The target is glycogen debranching enzyme from Enterobacteriaceae.

Target sequence: MSGKNGPKLMQILLSDRFLIAINATLEVTDIVLPEGEWRAVPPFAGEDNPVITAVWQGPAHGLCVFQRG

Starting minibinder: MIEKYRQANYMILERSGEGEDLIKFVDDFFKNEASEEDEEEFLKEAMKVLREYKKKKEKTEEDVIKTAIELIKIAKKVYERALARQ

Every structure and binding outcome here comes from computation rather than experiment.

Is the combination of p.Tyr5Gln, p.Met47Ile and p.Ile72His in the binder enhancing, neutral or detrimental? The starting design has no reliable pose, so the old contacts are unknown. Detrimental, by prediction. The variant cannot be placed reliably either, and the start remains the working design.

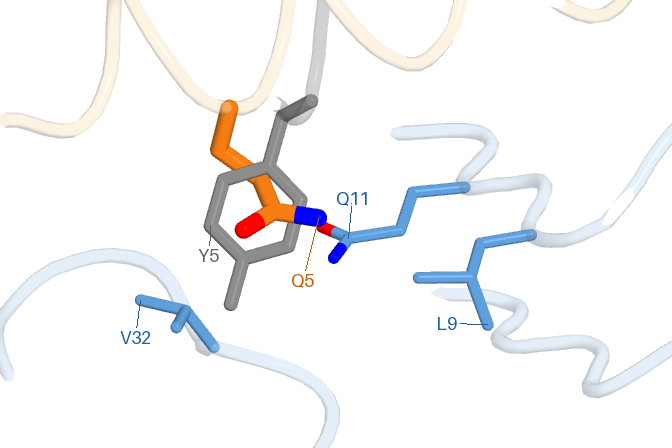
Binder p.Tyr5Gln near target Leu9, Gln11 and Val32, with the old binder overlaid on the new pose (old side chain gray, new orange, target blue). Dashes in these pictures mark polar contacts in a single prediction; the text goes by what most predictions agree on, which may be fewer bonds.

Could you tell me whether p.Leu50Met, p.Ile65Asp and p.Ala75Tyr improve affinity? No, predicted affinity drops. With both poses uncertain, there are no contacts to explain why.

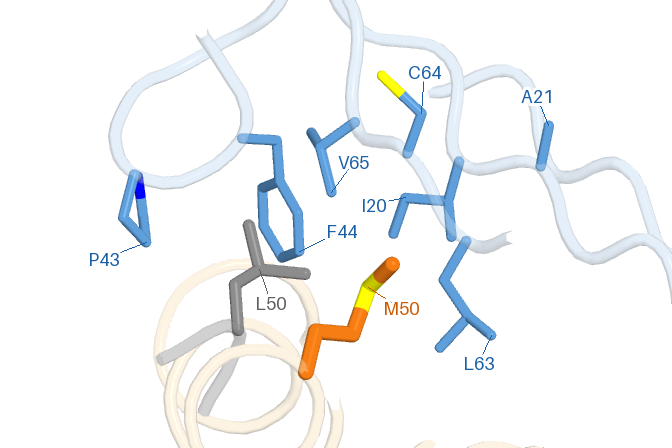
Binder p.Leu50Met near target Pro43, Phe44, Leu63 and Val65.

What would you expect from p.Val26Ile in helix 2 and p.Phe30Ala in the following loop? Expect much stronger binding, probably. A credible pose appears, with Ile26 against target Ile12 and Ala30 against target Leu13. The larger isoleucine may fill a gap, or removing the phenyl ring may relieve crowding. Both enter the working design.

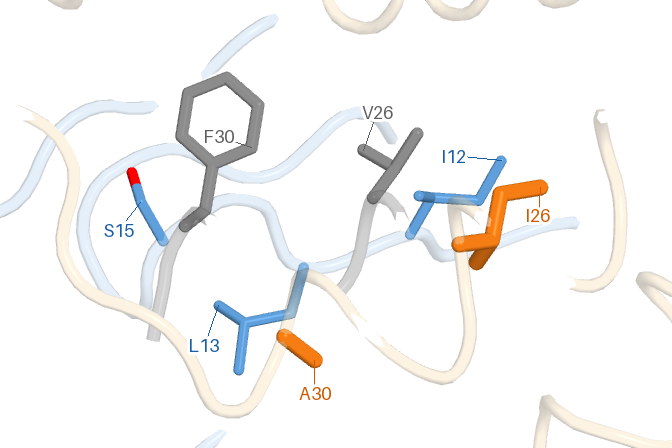
Binder p.Val26Ile and p.Phe30Ala near target Ile12, Leu13 and Ser15, with the old binder overlaid.

Does p.Ala30Glu, at that contact with target Leu13, enhance binding? Yes, it enhances predicted binding and is carried forward. Glu30 keeps the contact and adds backbone-to-backbone hydrogen bonds with target Ser15 and Asp16, while binder Tyr5 moves from target Met10 to Ile31 and Val32. These bonds do not use the carboxylate, so the benefit may come from how the loop sits.

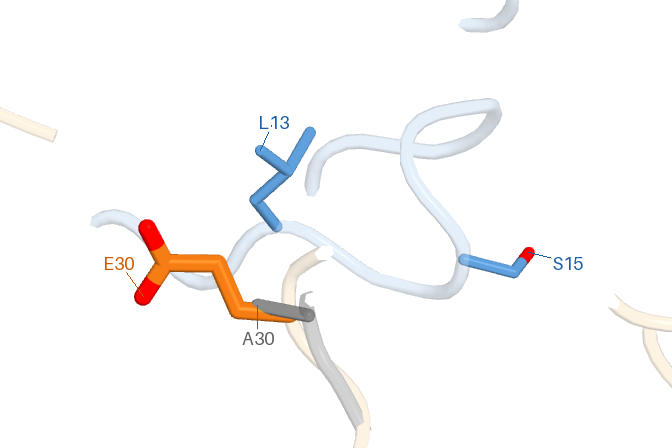
Binder p.Ala30Glu beside target Leu13 and Ser15.

Were the binder to carry p.Asn9Leu and p.Val64Ile, how would it fare? Asn9, in helix 1, hydrogen-bonds to the backbone of target Gln11, and Val64, in helix 4, rests against target Ile22, His61 and Leu63. It is predicted to fare far worse than the working design. Ile64 keeps the same partners, and Leu9 touches target Met10 and Ile12, but its side chain cannot hydrogen-bond. That loss is a plausible cause, as is extra bulk at position 64.

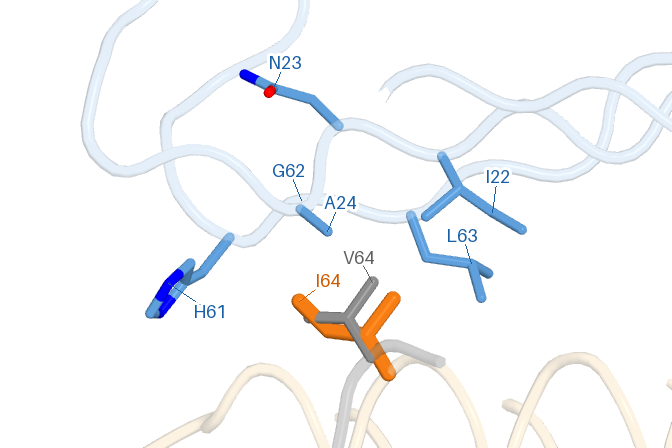
Binder p.Val64Ile among target Ile22, His61 and Leu63.

How would you classify p.Arg15Gly, p.Glu30Gly and p.Met47Leu? Arg15 bonds to the backbone of target Pro7, Glu30 holds target Leu13, Ser15 and Asp16, and Met47 meets target Pro42. Strongly detrimental, in the prediction. Leu47 still reaches its proline, but Gly15 has no stable contact and Gly30 only grazes its partners. Flexible glycines may also loosen helix 1 and the loop.

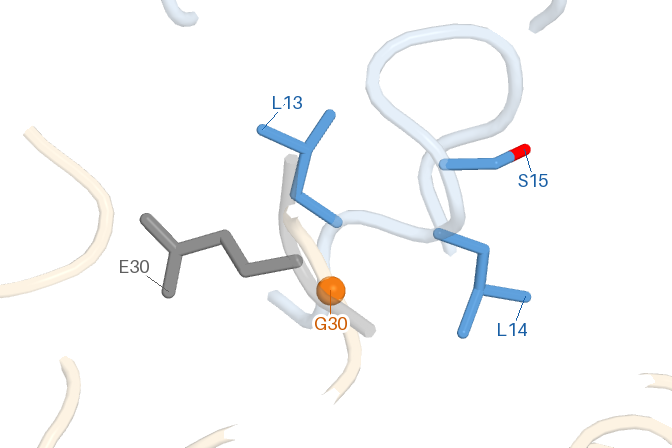
Binder p.Glu30Gly beside target Leu13, Leu14 and Ser15.

Can you say whether p.Ile26Ala, at the contact with target Ile12, improves affinity? No, predicted affinity drops sharply, and the pose becomes uncertain. This lone substitution shows that Ile26 matters, probably because a methyl group cannot supply the same hydrophobic packing.

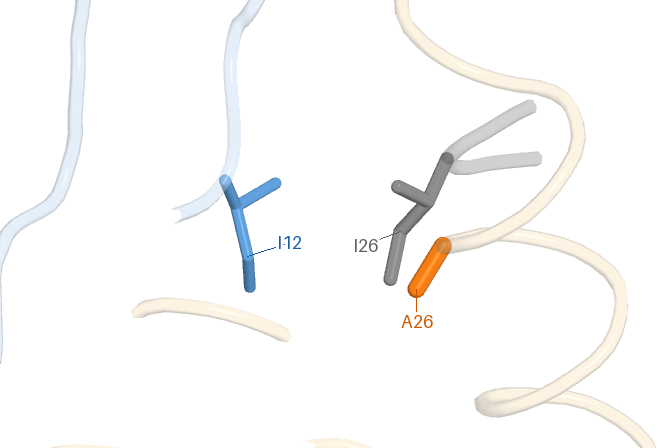
Binder p.Ile26Ala beside target Ile12.

What would you expect of p.Lys31Asn, p.Glu39Gly and p.Val64Ala? Loop residue Lys31 touches target Leu13. Glu39, in helix 3, forms a salt bridge with target Arg17 and contacts Ser15 and Phe18, while Val64 meets target Ile22, His61 and Leu63. Expect much weaker binding. Asn31 and Gly39 hardly reach the target, and Ala64 touches only target Ala24. Binder Glu40 takes over the salt bridge, apparently without making up for the lost packing.

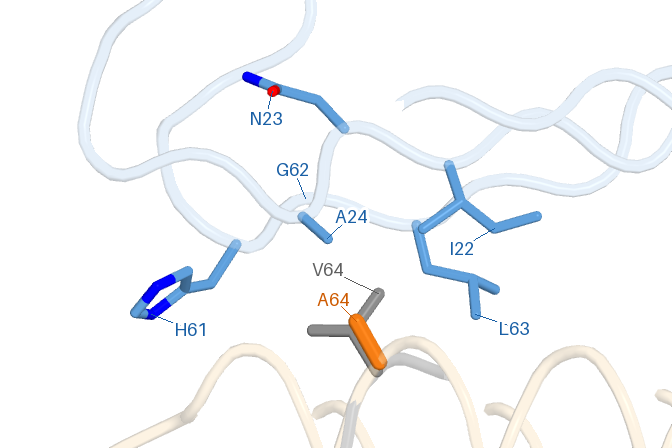
Binder p.Val64Ala near target Ile22, Ala24, His61 and Leu63.

Do p.Lys59Arg, p.Glu61His and p.Ile72Met enhance binding? The backbone of loop residue Lys59 bonds to target His61. In helix 4, Glu61 pairs with target Lys8 and Ile72 touches target Ile12. No, they reduce modelled binding. Arg59 and Met72 preserve their contacts, but the new histidine loses the salt bridge, making the missing negative charge the likeliest cause.

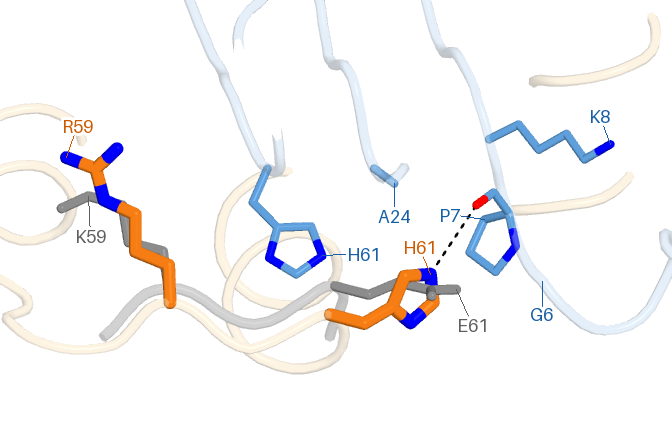
Binder p.Glu61His and p.Lys59Arg near target Pro7, Lys8, Ala24 and His61.

How would a binder carrying p.Phe29Met, p.Glu30Arg and p.Ile65Tyr compare? Phe29 and Glu30 both make backbone hydrogen bonds with target Ser15, and Ile65 touches target Ala24. It is predicted to do worse. Met29 touches the serine without that bond, Arg30 finds no lasting partner, and Tyr65 adds target Ile22. Losing the backbone bonds may outweigh the added packing.

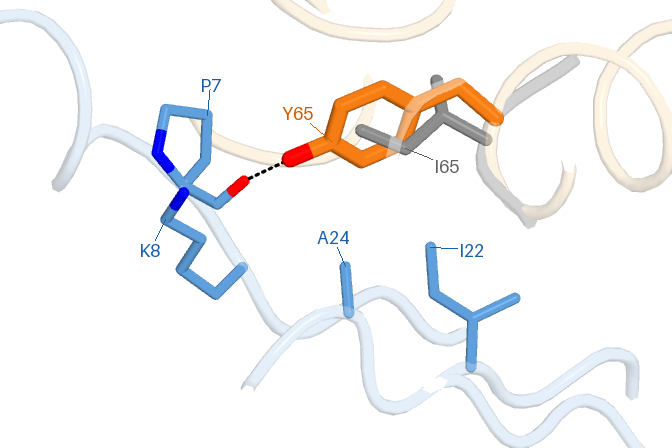
Binder p.Ile65Tyr near target Pro7, Lys8, Ile22 and Ala24.

Is p.Lys31Asn with p.Val64His enhancing, neutral or detrimental? Lys31 lies against target Leu13, and Val64 against target Ile22, His61 and Leu63. Strongly detrimental, as computed, with no dependable pose. A larger, polar ring probably suits valine's mostly hydrophobic site poorly, though Asn31 may contribute.

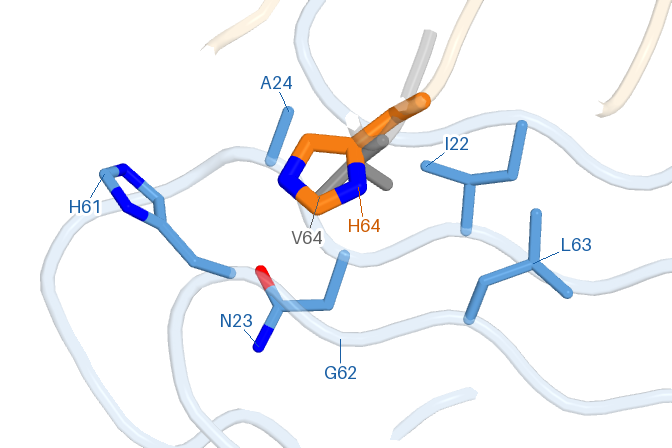
Binder p.Val64His among target Ile22, His61 and Leu63.

Could you tell me whether p.Leu71Arg improves affinity? Leu71, in helix 4, sits against target Ile20 and Leu63. No, predicted affinity falls steeply, and the binder has no clear placement. Burying a charge against two hydrophobic side chains is probably too costly.

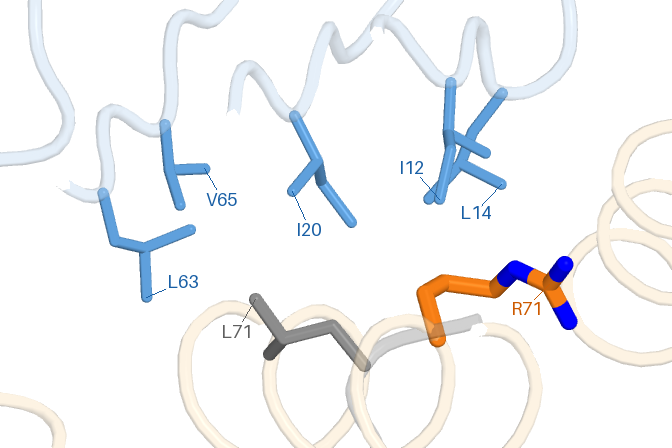
Binder p.Leu71Arg near target Leu14, Ile20 and Leu63.

What should follow from p.Glu30Ala and p.Ile72Val? Glu30 contacts target Leu13, Ser15 and Asp16, and Ile72 meets target Ile12. Expect weaker binding. Ala30 keeps the packing and both backbone bonds, whereas Val72 only brushes target Met10, Ile12 and Ile20. The shorter valine may be responsible, but alanine at position 30 has already trailed glutamate on its own.

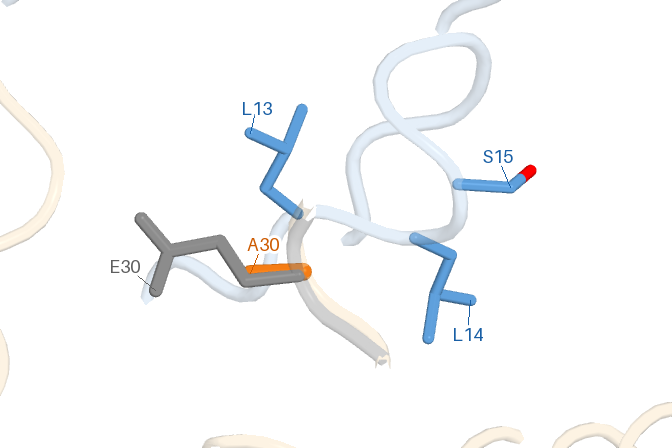
Binder p.Glu30Ala beside target Leu13, Leu14 and Ser15.

Does the variant with p.Glu30Ala, p.Ala34Leu and p.Leu50Met enhance binding? Glu30 has those same partners, loop residue Ala34 skims target Ser15, and Leu50, in helix 3, touches target Pro43, Phe44 and Val65. Yes, it enhances predicted binding, and all three substitutions join the working design. Met50 keeps leucine's partners and adds target Val41 and Leu63. Leu34 remains peripheral, and Ala30 retains only its backbone bond to target Ser15, which loses several other hydrogen bonds. Long, flexible methionine may fill the hydrophobic patch well enough to compensate, although no variant tests it alone.

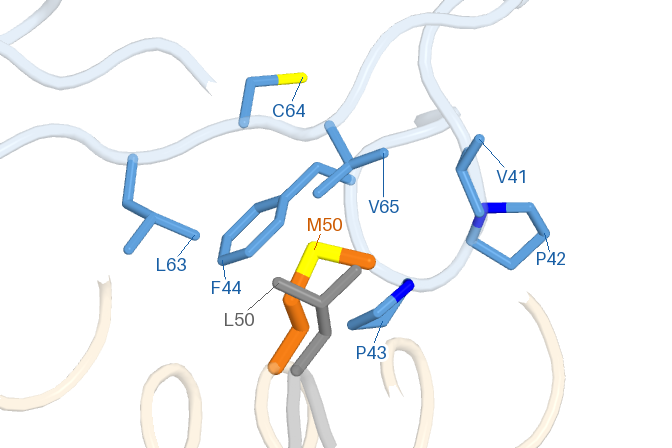
Binder p.Leu50Met among target Val41, Pro43, Phe44, Leu63 and Val65.

Were the binder to carry p.Ile2Thr, p.Leu43Gly and p.Ala75Leu, how would it fare? Ile2 touches target Pro34, Leu43 meets target Phe18 and Val41, and Ala75 faces target Leu14. Far worse, by prediction, and without a trustworthy pose. Lost hydrophobic surface, a glycine within helix 3 and crowding at position 75 could each contribute.

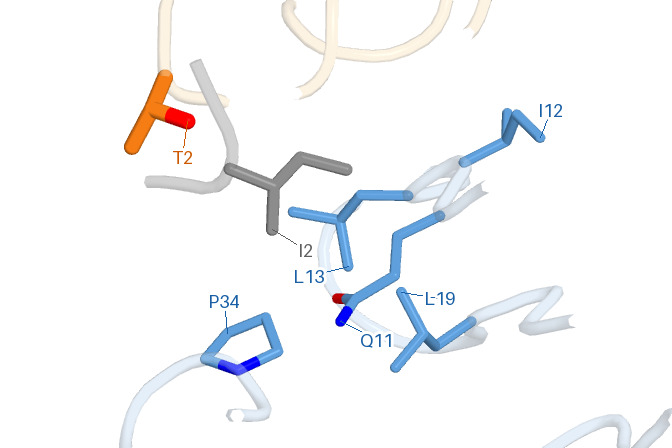
Binder p.Ile2Thr near target Leu13 and Pro34, with the variant overlaid on the earlier pose.

How would you classify p.Asn9Met? Asn9 lies against target Met10 and Ile12 and bonds to the backbone of target Gln11. Strongly detrimental to predicted binding, leaving the pose unresolved. Like leucine, methionine lacks the side-chain amide, which suggests that this hydrogen bond helps position the binder.

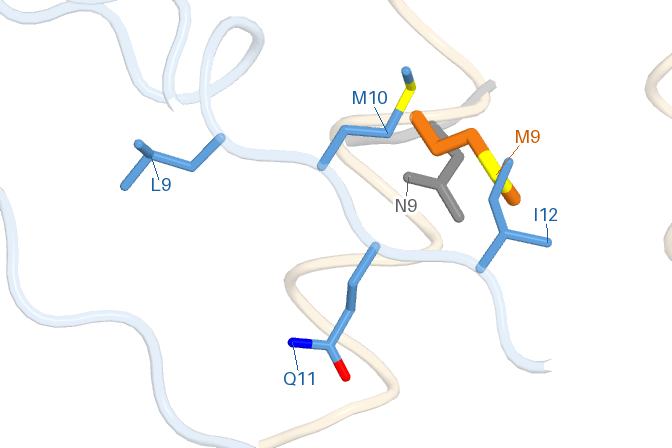
Binder p.Asn9Met beside target Met10, Gln11 and Ile12.

Can you say whether p.Glu39Tyr improves affinity? Glu39 touches target Phe18 and forms a salt bridge with target Arg17. No, predicted affinity drops a long way, and no convincing pose remains. Tyrosine removes the charge and adds a bulky ring, either of which could disrupt the site.

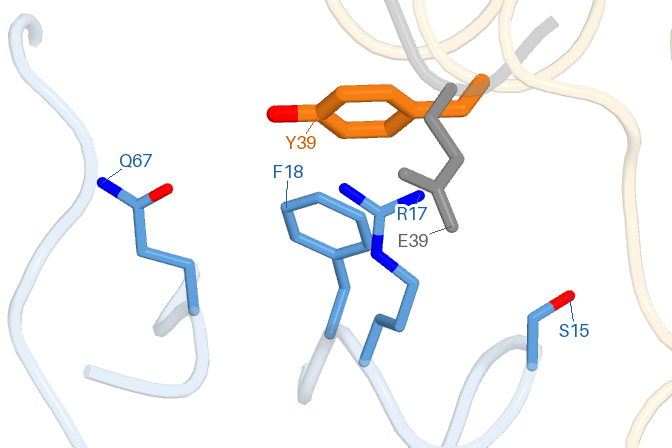
Binder p.Glu39Tyr near target Ser15, Arg17, Phe18 and Gln67.

The best design overall carries p.Val26Ile, p.Phe30Ala, p.Ala34Leu and p.Leu50Met. Its interface is modelled with confidence, and it is predicted to bind far better than the start.

Final sequence: MIEKYRQANYMILERSGEGEDLIKFIDDFAKNELSEEDEEEFLKEAMKVMREYKKKKEKTEEDVIKTAIELIKIAKKVYERALARQ

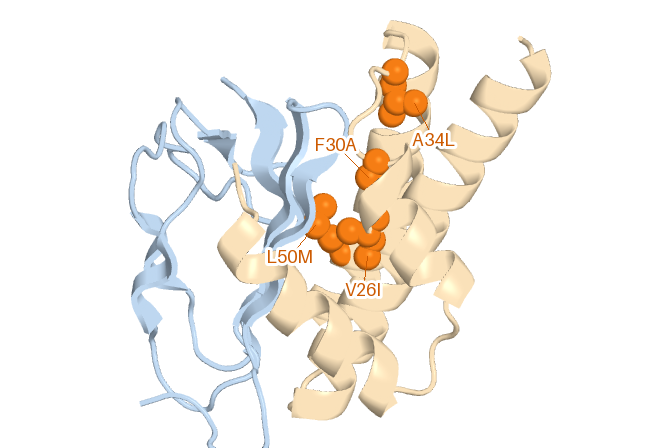
The final complex, with the target pale blue, the binder pale orange and side chains that differ from the start as orange spheres.

Against this target, the predictions favor hydrophobic side chains of well-matched size. On the binder, that means isoleucines at 26 and 72 for target Ile12, valine at 64 for target Ile22 and Leu63, and leucine at 71 for target Ile20 and Leu63. Methionine at 50 probably suits the patch around target Val41, Phe44 and Val65.

They also favor specific polar partners: Asn9 for the backbone of target Gln11, Glu39 for target Arg17 and, less certainly, Glu61 for target Lys8. Binder position 30 can pair with the backbone of target Ser15 as either alanine or glutamate, with glutamate ahead in the only direct comparison. The clearest things to avoid are shrinking Ile26, putting arginine at 71, and trading Asn9 or Glu39 for a hydrophobic or aromatic residue. Glycines at the interface and replacements for Val64 also look unfavorable, though that evidence comes only from combined substitutions.